User: The target is a DUF1330 domain-containing protein from Hyphomicrobiales, and the binder is a nanobody.
Target sequence: MHLVQILLPRADNTGRPFGREDFDRVKEDLASRFDGVTAYLQAPAEGQWQDGEQSSTDEIVIFEVMVDDVDLPDWRKRRAELERRFRQDTVIARYMPMALL
Starting nanobody sequence, the first parent sequence: DVQLVESGGGLVQPGGSLRLSCAASGDISKILSQGWYRQAPGKQRELVATISRGGKLYYADSVKGRFTISRDNAKNTVYLQMNSLRPEDTAVYYCNAYAYKYDGNFDEYWGQGTLVTVSS

This is the structural model for those sequences.
């Protein structure tokens, strides 16, 4: 079993915040395919990128999904769609092994 | 609530420099980003530059390399250093802030504006 995390910015690259409805759609899209979707706001965190743009970390929204197996092609497609929707060069999507107690 | 007060506008010759200041007060701990917009007579208000809480910068293409946004956290003040000014930079400059709300939405705050005139 794995925990998948998707990290999304609170604001676009011009500093304009995304609305609650933008994050609600992400939650709804994930919930249509997966059980146990959780979203939470995280206080500022560090983030650094090598794509020629250095970003300072600000508040982010984290979506967590628990899955038995990680379908990498599907998750890469989802990440690319989120990169377009949230106007990001890169969206962090990561996964780790987990077990329920 | 957040209150924003601009200063530093004035008349300057082409090629000159000005520094605008925006002092923030009130519930400033929730500010996500701050910035400057400008509005020339008969035109729409346009974004000039922003600085996020984490220090991420944005500049409009028309001002890149000439304008610098910065922040002094000790004074709760955002600055816009404007160099190599051109007549097309003539506008009322507005300080702006977006602040996070408890319900996951945001509020937008504006100063009253400061006039910058670039003319010979």
């Amino acid at each position: 079993m794995h925990l998948v995390q998707i990290l999304l910015p609170r604001a676009d690259n011009t500093g304009r915040p995304f609305g609650r409805e933008d994050f609600d759609r992400v939650k709804e899209d994930l919930a249509s395919r997966f059980d146990g979707v959780t979203a939470y706001l995280q206080a500022p965190a560090e983030g650094q990128w090598q794509d020629g743009e250095q970003s300072s970390t600000d508040e982010i929204v984290i979506f967590e999904v628990m899955v038995d197996d990680v379908d990498l092609p599907d998750w890469r497609k989802r990440r690319a769609e989120l990169e377009r929707r949230f106007r990001q060069d890169t969206v962090i999507a990561r996964y780790m092994p987990m077990a329920l107690l | 609530d957040v209150q924003l007060v601009e200063s530093g506008g004035g008349l300057v010759q082409p090629g000159g420099s000005l520094r605008l200041s925006c002092a923030a007060s009130g519930d400033i701990s929730k500010i996500l980003s701050q910035g400057w917009y400008r509005q020339a007579p008969g035109k729409q208000r346009e974004l000039v530059a922003t600085i996020s809480r984490g220090g991420k910068l944005y500049y409009a293409d028309s001002v890149k390399g000439r304008f610098t946004i910065s922040r002094d956290n000790a004074k709760n003040t955002v600055y816009l250093q404007m160099n190599s000014l051109r007549p097309e930079d003539t506008a009322v400059y507005y300080c702006n802030a977006y602040a996070y709300k408890y319900d996951g939405n945001f509020d937008e705050y504006w100063g009253q504006g400061t006039l910058v005139t670039v003319s010979s």
Every structure and every binding outcome discussed here is computed, not measured. Would swapping the parent sequence for the K56R + Y100S variant improve our hit against the target?

Expert: Yes, the prediction is an improvement, and this variant becomes the parent sequence. Residues are numbered sequentially along each chain. In CDR2, K56 hydrogen-bonds to the target's N13, while R56 lies against the target's Q54 instead. In CDR3, Y100 stacks on the target's R10, while S100 hydrogen-bonds to the target's E59. Binder L32 and the backbone of N105 both pick up contacts with R10. A small polar side chain probably suits the spot beside charged E59, but the two substitutions arrive together, so neither can claim the gain.

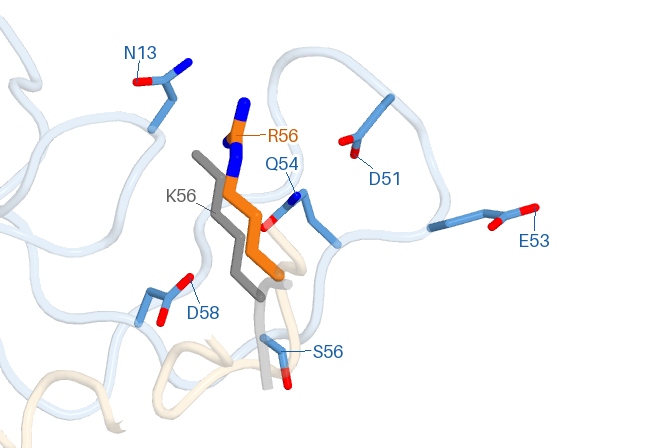
Close-up of K56R, old side chain gray and new one orange, with target residues N13, D51, E53, Q54, S56 and D58 in blue. These views use one predicted model apiece and draw its polar contacts as dashes; some don't hold up in repeat predictions, and the text doesn't count them.

User: Quick q: does R56Y + S100R make the binder bind the target better?

Expert: No, it is predicted to bind far worse, so the parent sequence stays. Before the change, R56 rests on the target's Q54 and S100 hydrogen-bonds to the target's E59. With Y56 and R100 in place, the model finds no placement it can trust, so there are no new contacts to read. The size of the drop is clear; its cause is not.

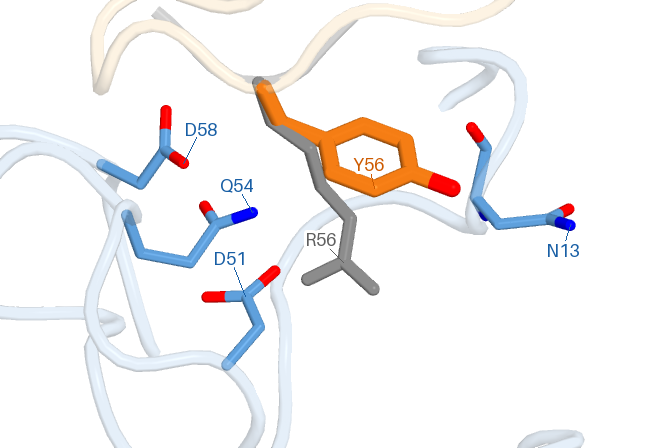
Close-up of R56Y, laid onto the earlier design's pose, with target residues N13, D51, Q54 and D58.

User: Would R56L + Y58V make the binder better?

Expert: Probably not; it looks much worse, and the parent sequence is kept. Both positions are in CDR2. R56 touches the target's Q54, and Y58 lays its ring on the target's T14. L56 and V58 are smaller and purely greasy, and the predicted complex again has no dependable arrangement. One plausible reason is that the pair gives up polar groups and an aromatic ring in a mostly polar stretch of the target.

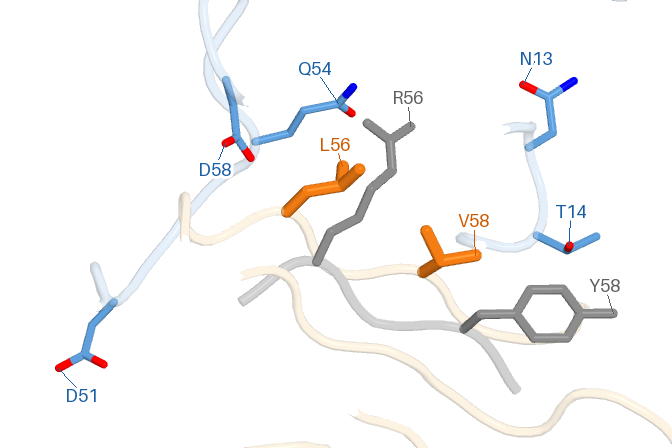
Close-up of R56L and Y58V, with target residues N13, T14, D51, Q54 and D58.

User: After Y98V + S100G, does the binder bind the target more or less avidly?

Expert: Much less avidly, according to the prediction, so neither substitution is carried forward. In CDR3, Y98 hydrogen-bonds to the target's R16 and also covers G15, R16 and P17. V98 keeps only P17. G100 has no side chain to reach E59, so that hydrogen bond goes too, and binder L32 loses P17. Binder E108 does form a salt bridge with R16, which evidently isn't enough. The likeliest reason is the lost polar and aromatic contact around R16, though the pair can't be separated.

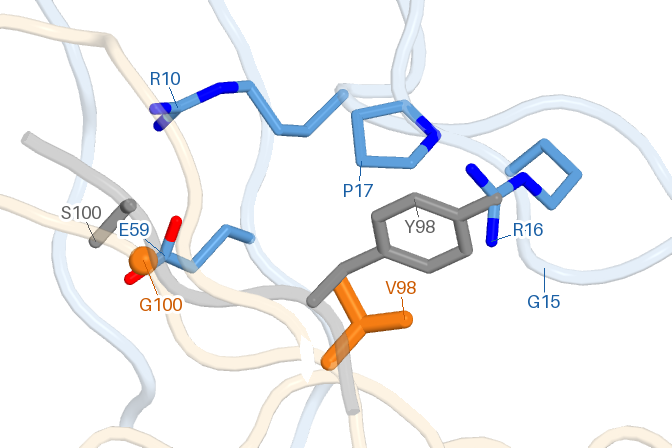
Close-up of Y98V and S100G, with target residues R10, G15, R16, P17 and E59.

User: Does G55R + Y98S undermine what the parent sequence already does well against the target?

Expert: Yes, it is predicted to undermine it, and the parent sequence stands. G55, in CDR2, has no lasting contact with the target, and R55 gains only a marginal one with the target's E53. S98 still touches the target's P17 but loses G15 and R16, including the hydrogen bond to R16. Serine is polar but short, so the missing reach and ring probably matter, although G55R may contribute.

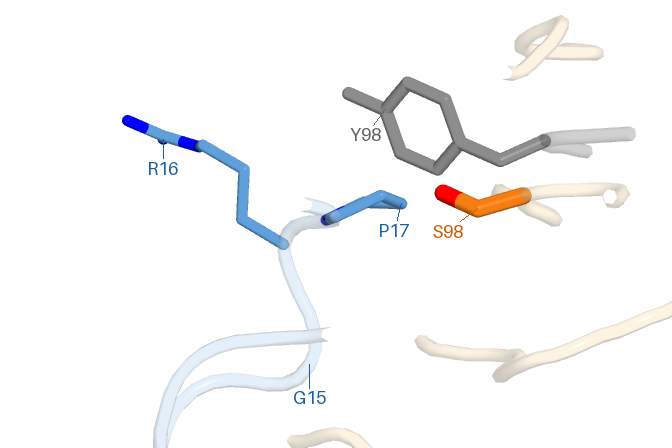
Close-up of Y98S, with target residues G15, R16 and P17.

User: Would swapping the parent sequence for the L32F + R56V variant improve our hit against the target?

Expert: No, the prediction is a setback, and the parent sequence remains. In CDR1, L32 nestles against the target's R10, P17 and E59; F32 keeps all three and adds A11. In CDR2, V56 trades the target's Q54 for D58. The whole binder shifts, however: S33 leaves G15, T50 no longer rests on T14, and the N105 backbone loses its hydrogen bond to R10. The bulkier phenylalanine may push the binder out of place, but V56 could share the blame.

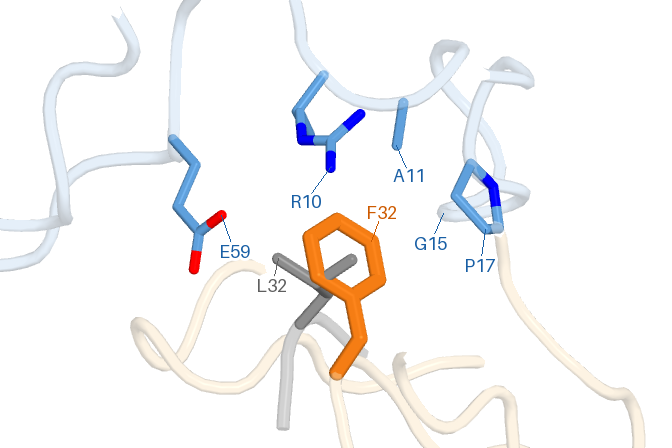
Close-up of L32F, with target residues R10, A11, G15, P17 and E59.

User: Quick q: does N105R + F106I make the binder bind the target better?

Expert: No, it is predicted to bind far worse, so both CDR3 residues stay as they are. In the parent sequence, the N105 backbone hydrogen-bonds to the target's R10, and the F106 ring sits on the target's P17. The variant has no reliable modelled position. R105 would put positive charge near the target's R10 and R20, a plausible source of repulsion, but the loss of the ring at 106 can't be ruled out.

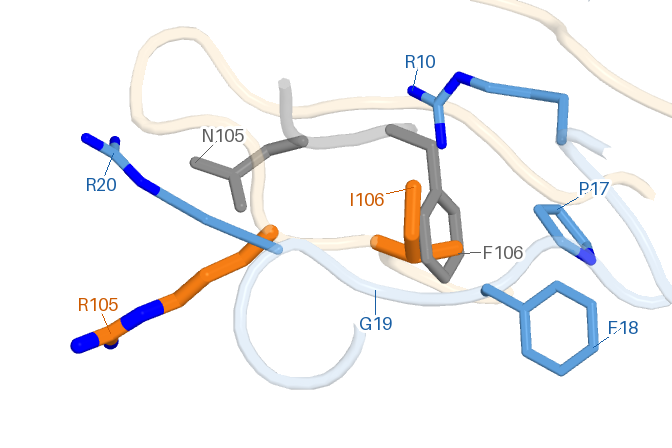
Close-up of N105R and F106I, with target residues R10, P17, F18, G19 and R20.

User: Would R53D + N105Y make the binder better?

Expert: Probably not; it looks far worse, and the parent sequence is kept. R53, in CDR2, lies at the edge of the target's P44, T57 and D58, while the N105 backbone holds R10 from CDR3. The variant's contacts can't be read with confidence. D53 would set a negative charge near the target's own D58, which is likely unfavorable, but N105Y changes at the same time.

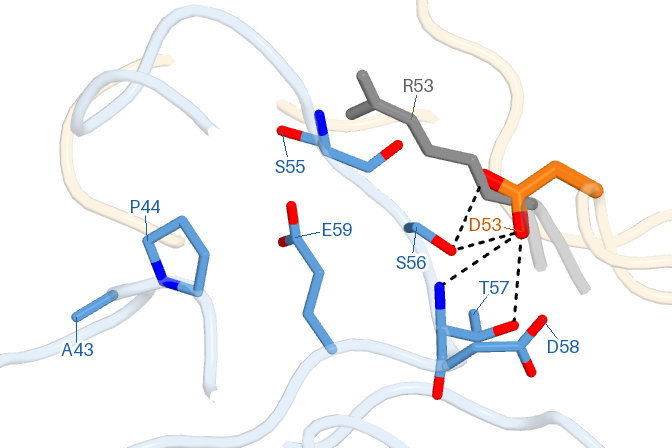
Close-up of R53D, with target residues A43, P44, S55, S56, T57, D58 and E59.

User: After T50Q + Y58S, does the binder bind the target more or less avidly?

Expert: Much less avidly, it seems from the prediction, so the parent sequence holds. Both CDR2 residues face the target's T14. T50 touches it and hydrogen-bonds to its backbone; Q50 keeps the touch but not the bond. S58 still meets T14 and gains a hydrogen bond to the backbone of N13. Other gains appear too: N105 against R20, F106 against R16, and an E108 salt bridge with R16. The contacts alone don't account for so large a drop.

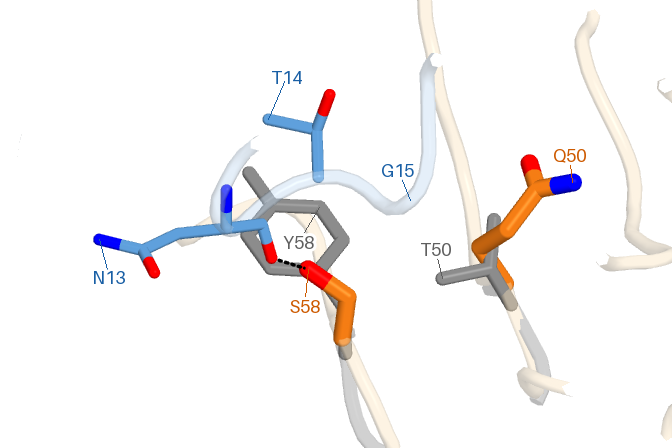
Close-up of T50Q and Y58S, with target residues N13, T14 and G15.

User: Does S52N + Y98I undermine what the parent sequence already does well against the target?

Expert: Yes, the prediction says it undermines it badly, and neither substitution is kept. S52, in CDR2, hydrogen-bonds to the target's D58, and Y98 covers G15, R16 and P17 while hydrogen-bonding to R16. The variant gives no trustworthy pose. Isoleucine can't hydrogen-bond through its side chain, so the link to R16 would be lost, which may be part of the problem; the share owed to S52N is unknown.

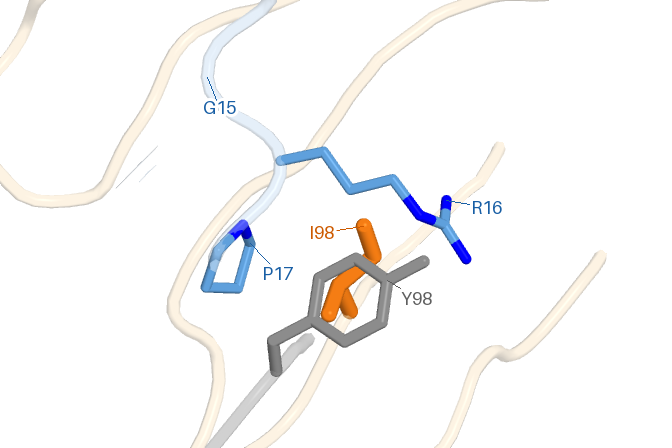
Close-up of Y98I, with target residues G15, R16 and P17.

User: Would swapping the parent sequence for the G104L + F106Y variant improve our hit against the target?

Expert: Yes, an improvement is predicted, and this variant becomes the parent sequence. In CDR3, G104 offers only a backbone hydrogen bond to the target's R10. L104 gives that up and buries its side chain among the target's R20, F23, L41 and V61. Y106 keeps F106's contact with P17. Nearby, S100 adds a hydrogen bond to R10, and D103 forms a salt bridge with R20. A greasy side chain meeting a largely greasy patch is the likely reason, though F106Y comes along with it.

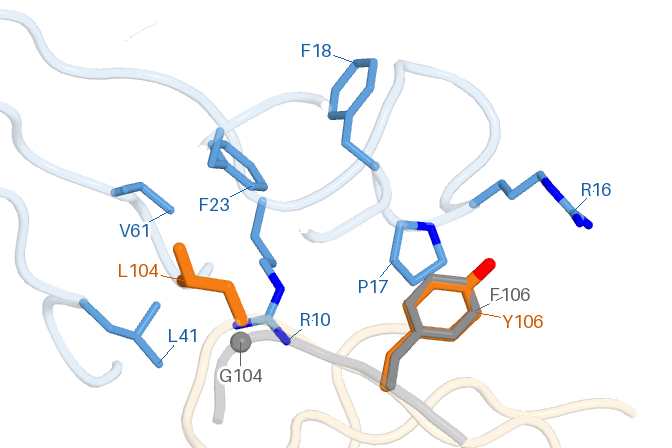
Close-up of G104L and F106Y, with target residues R10, R16, P17, F18, F23, L41 and V61.

User: Quick q: does L32F + G54Y make the binder bind the target better?

Expert: No, it is predicted to bind far worse, and the parent sequence stays. F32 keeps the target's R10 and P17 but loses E59. In CDR2, Y54 retains G54's backbone hydrogen bond to D58 and adds contact with P44, S56 and D58. The cost shows up elsewhere: the R53 backbone lets go of D58, and Y98 loses R16 altogether. Added bulk probably disturbs the neighboring contacts, but which substitution does so is unclear.

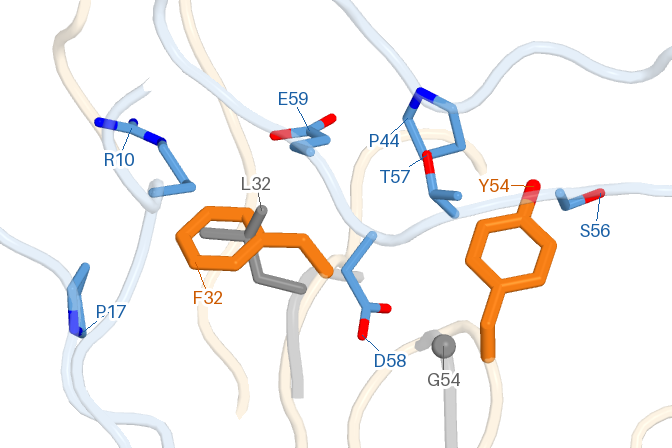
Close-up of L32F and G54Y, with target residues R10, P17, P44, S56, T57, D58 and E59.

User: Would G54N + E108Y make the binder better?

Expert: Probably not; it looks much worse, so the parent sequence is unchanged. The G54 backbone hydrogen-bonds to the target's D58, and E108, in CDR3, sits only at the fringe of the target's R16. No confident arrangement emerges with N54 and Y108, so the contacts offer no explanation. Tyrosine does remove a negative charge near R16, but that is only a possible factor.

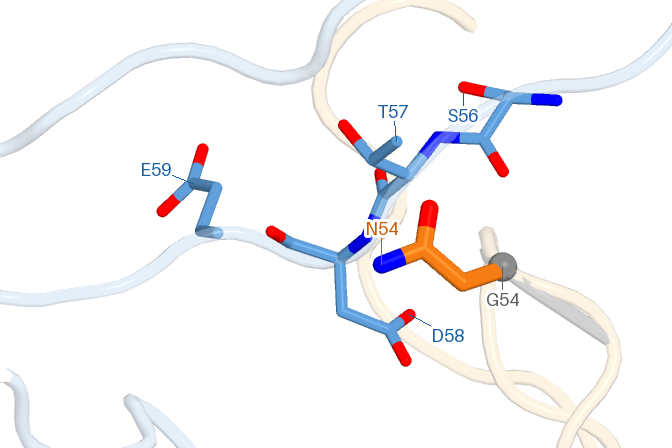
Close-up of G54N, laid onto the earlier design's pose, with target residues S56, T57, D58 and E59.

User: After Y58S + S100T, does the binder bind the target more or less avidly?

Expert: Less avidly, by prediction, and the parent sequence is retained. S58 has only slight contact with the target's N13 and T14, where Y58 rests firmly on T14. T100 keeps the hydrogen bond to R10 but loses the one to E59, while L104 gains contact with R10. The shorter side chain at 58 probably covers T14 less well, and the change at 100 may add to the loss.

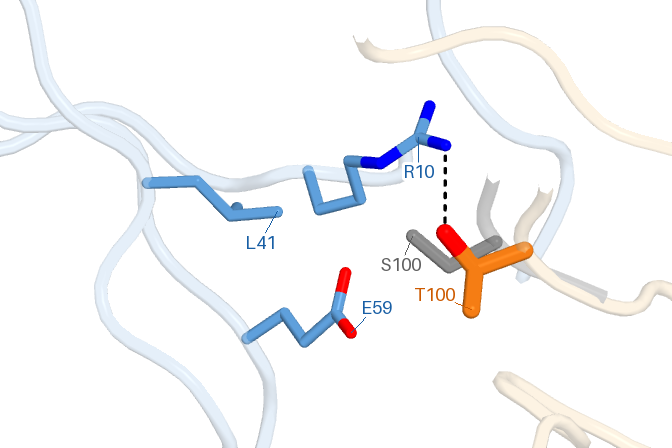
Close-up of S100T, with target residues R10, L41 and E59.

User: Does Y58A + S100E undermine what the parent sequence already does well against the target?

Expert: Yes, it is predicted to undermine it severely, so neither is carried forward. A58 hardly reaches the target's N13 and T14. E100 replaces S100's hydrogen bonds to R10 and E59 with a negative charge close to E59, and like charges repel, a likely penalty. R53 gains a salt bridge with E59 and L104 touches R10, but R53 leaves P44 and Y98 loses its hydrogen bond to R16.

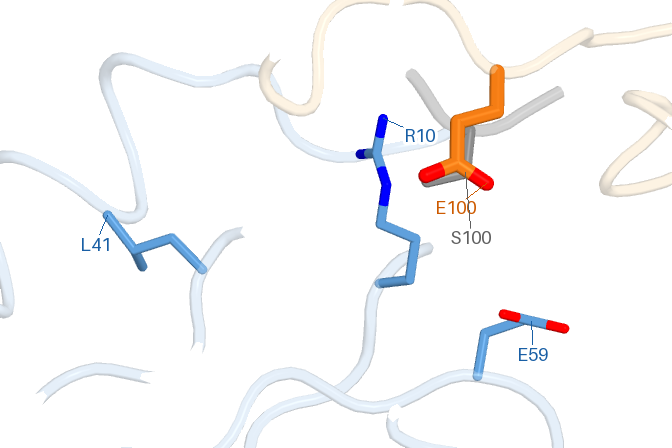
Close-up of S100E, with target residues R10, L41 and E59.

User: Would swapping the parent sequence for the T50N + L104Y variant improve our hit against the target?

Expert: No, the prediction is a lateral change, and the parent sequence keeps T50 and L104. N50 still touches the target's T14 but drops the hydrogen bond to its backbone. Y104 holds the same R20, F23, L41 and V61 surface as L104, and adds a hydrogen bond to the backbone of A39 and a backbone hydrogen bond to R10. Gains at 104 may offset the loss at 50, but that is only an inference.

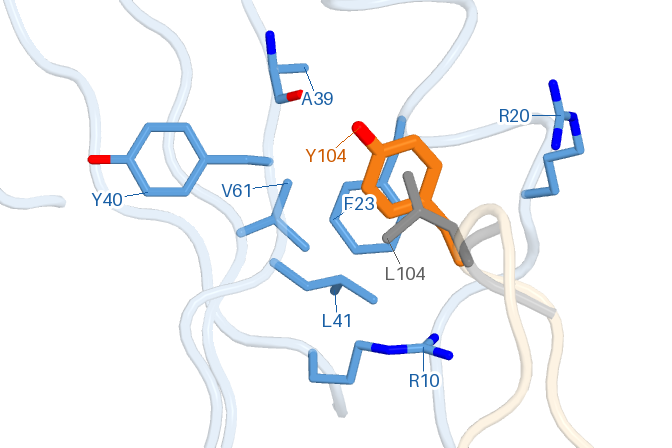
Close-up of L104Y, with target residues R10, R20, F23, A39, Y40, L41 and V61.

User: Quick q: does Y58S + L104D make the binder bind the target better?

Expert: No, it is predicted to bind far worse, and the parent sequence stays. S58 again has only faint contact with N13 and T14. D104 makes a backbone hydrogen bond to R10 but abandons R20, F23, L41 and V61, and S100 loses its hydrogen bond to R10. A charged side chain is a poor match for the greasy F23, L41 and V61, which probably explains much of the drop, with Y58S a possible contributor.

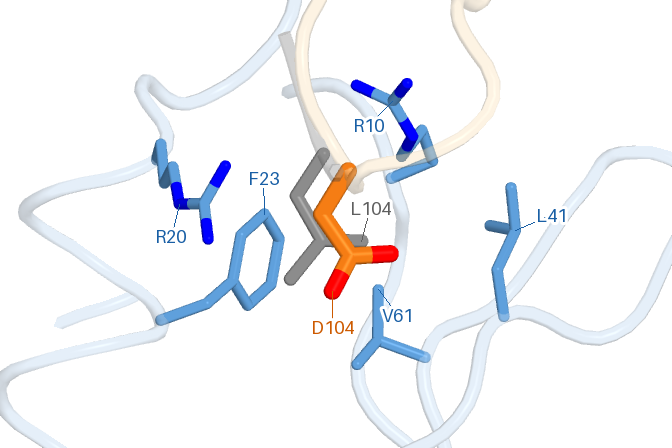
Close-up of L104D, with target residues R10, R20, F23, L41 and V61.

User: Would S52G + G54R make the binder better?

Expert: Probably not; it looks much worse, and the parent sequence is kept. G52 can't replace the side-chain hydrogen bond S52 makes to the target's D58. R54 lies on W49 and D58 but loses G54's backbone hydrogen bond to D58. R56 gains N13, yet R53 leaves P44 and S100 loses both R10 and E59. Losing polar links probably outweighs the new contacts, though the two substitutions can't be told apart.

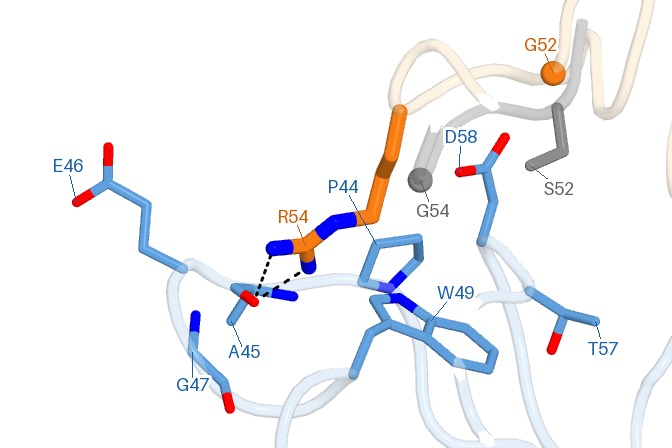
Close-up of S52G and G54R, with target residues P44, A45, E46, G47, W49, T57 and D58.

User: Which sequence is the overall best?

Expert: The starting nanobody with K56R, Y100S, G104L and F106Y. It is predicted to bind far better than the start, with moderate confidence in the modelled interface.
Best sequence: DVQLVESGGGLVQPGGSLRLSCAASGDISKILSQGWYRQAPGKQRELVATISRGGRLYYADSVKGRFTISRDNAKNTVYLQMNSLRPEDTAVYYCNAYASKYDLNYDEYWGQGTLVTVSS

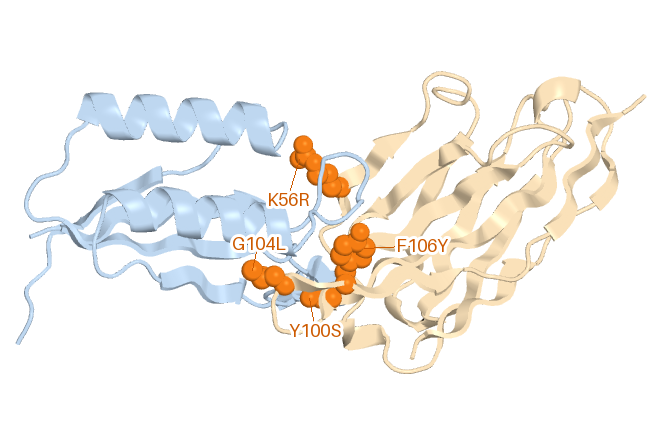
The whole complex, target pale blue and binder pale orange, with the side chains that differ from the start as orange spheres.

User: So what does this target want from a binder?

Expert: Every variant changes two positions, so these lessons are what the predictions favor, not isolated effects.

At 104, they favor a sizeable side chain that can cover the target's F23, L41 and V61: leucine comes with a gain, tyrosine roughly holds level, and aspartate accompanies a large loss. At 98, they favor tyrosine, which pairs a ring with a hydrogen bond to R16; valine, serine and isoleucine all appear in losing variants. At 100, small, polar serine suits the space between R10 and E59, while arginine, glycine, threonine and glutamate all fare worse in company.

In CDR2, Y58 seems worth keeping over T14, since valine, serine and alanine all come with losses. S52 and G54 serve D58, and every replacement tried there sits in a much weaker variant. R56 is favored over tyrosine, leucine and valine, and T50 over glutamine, with asparagine less clear. L32 looks better than phenylalanine. At 106, an aromatic ring on P17 is the safer choice.

Avoid acidic side chains beside D58 or E59, extra bulk at 32 or 54, and trading away the hydrogen bonds to R16 and D58 for a few new contacts elsewhere.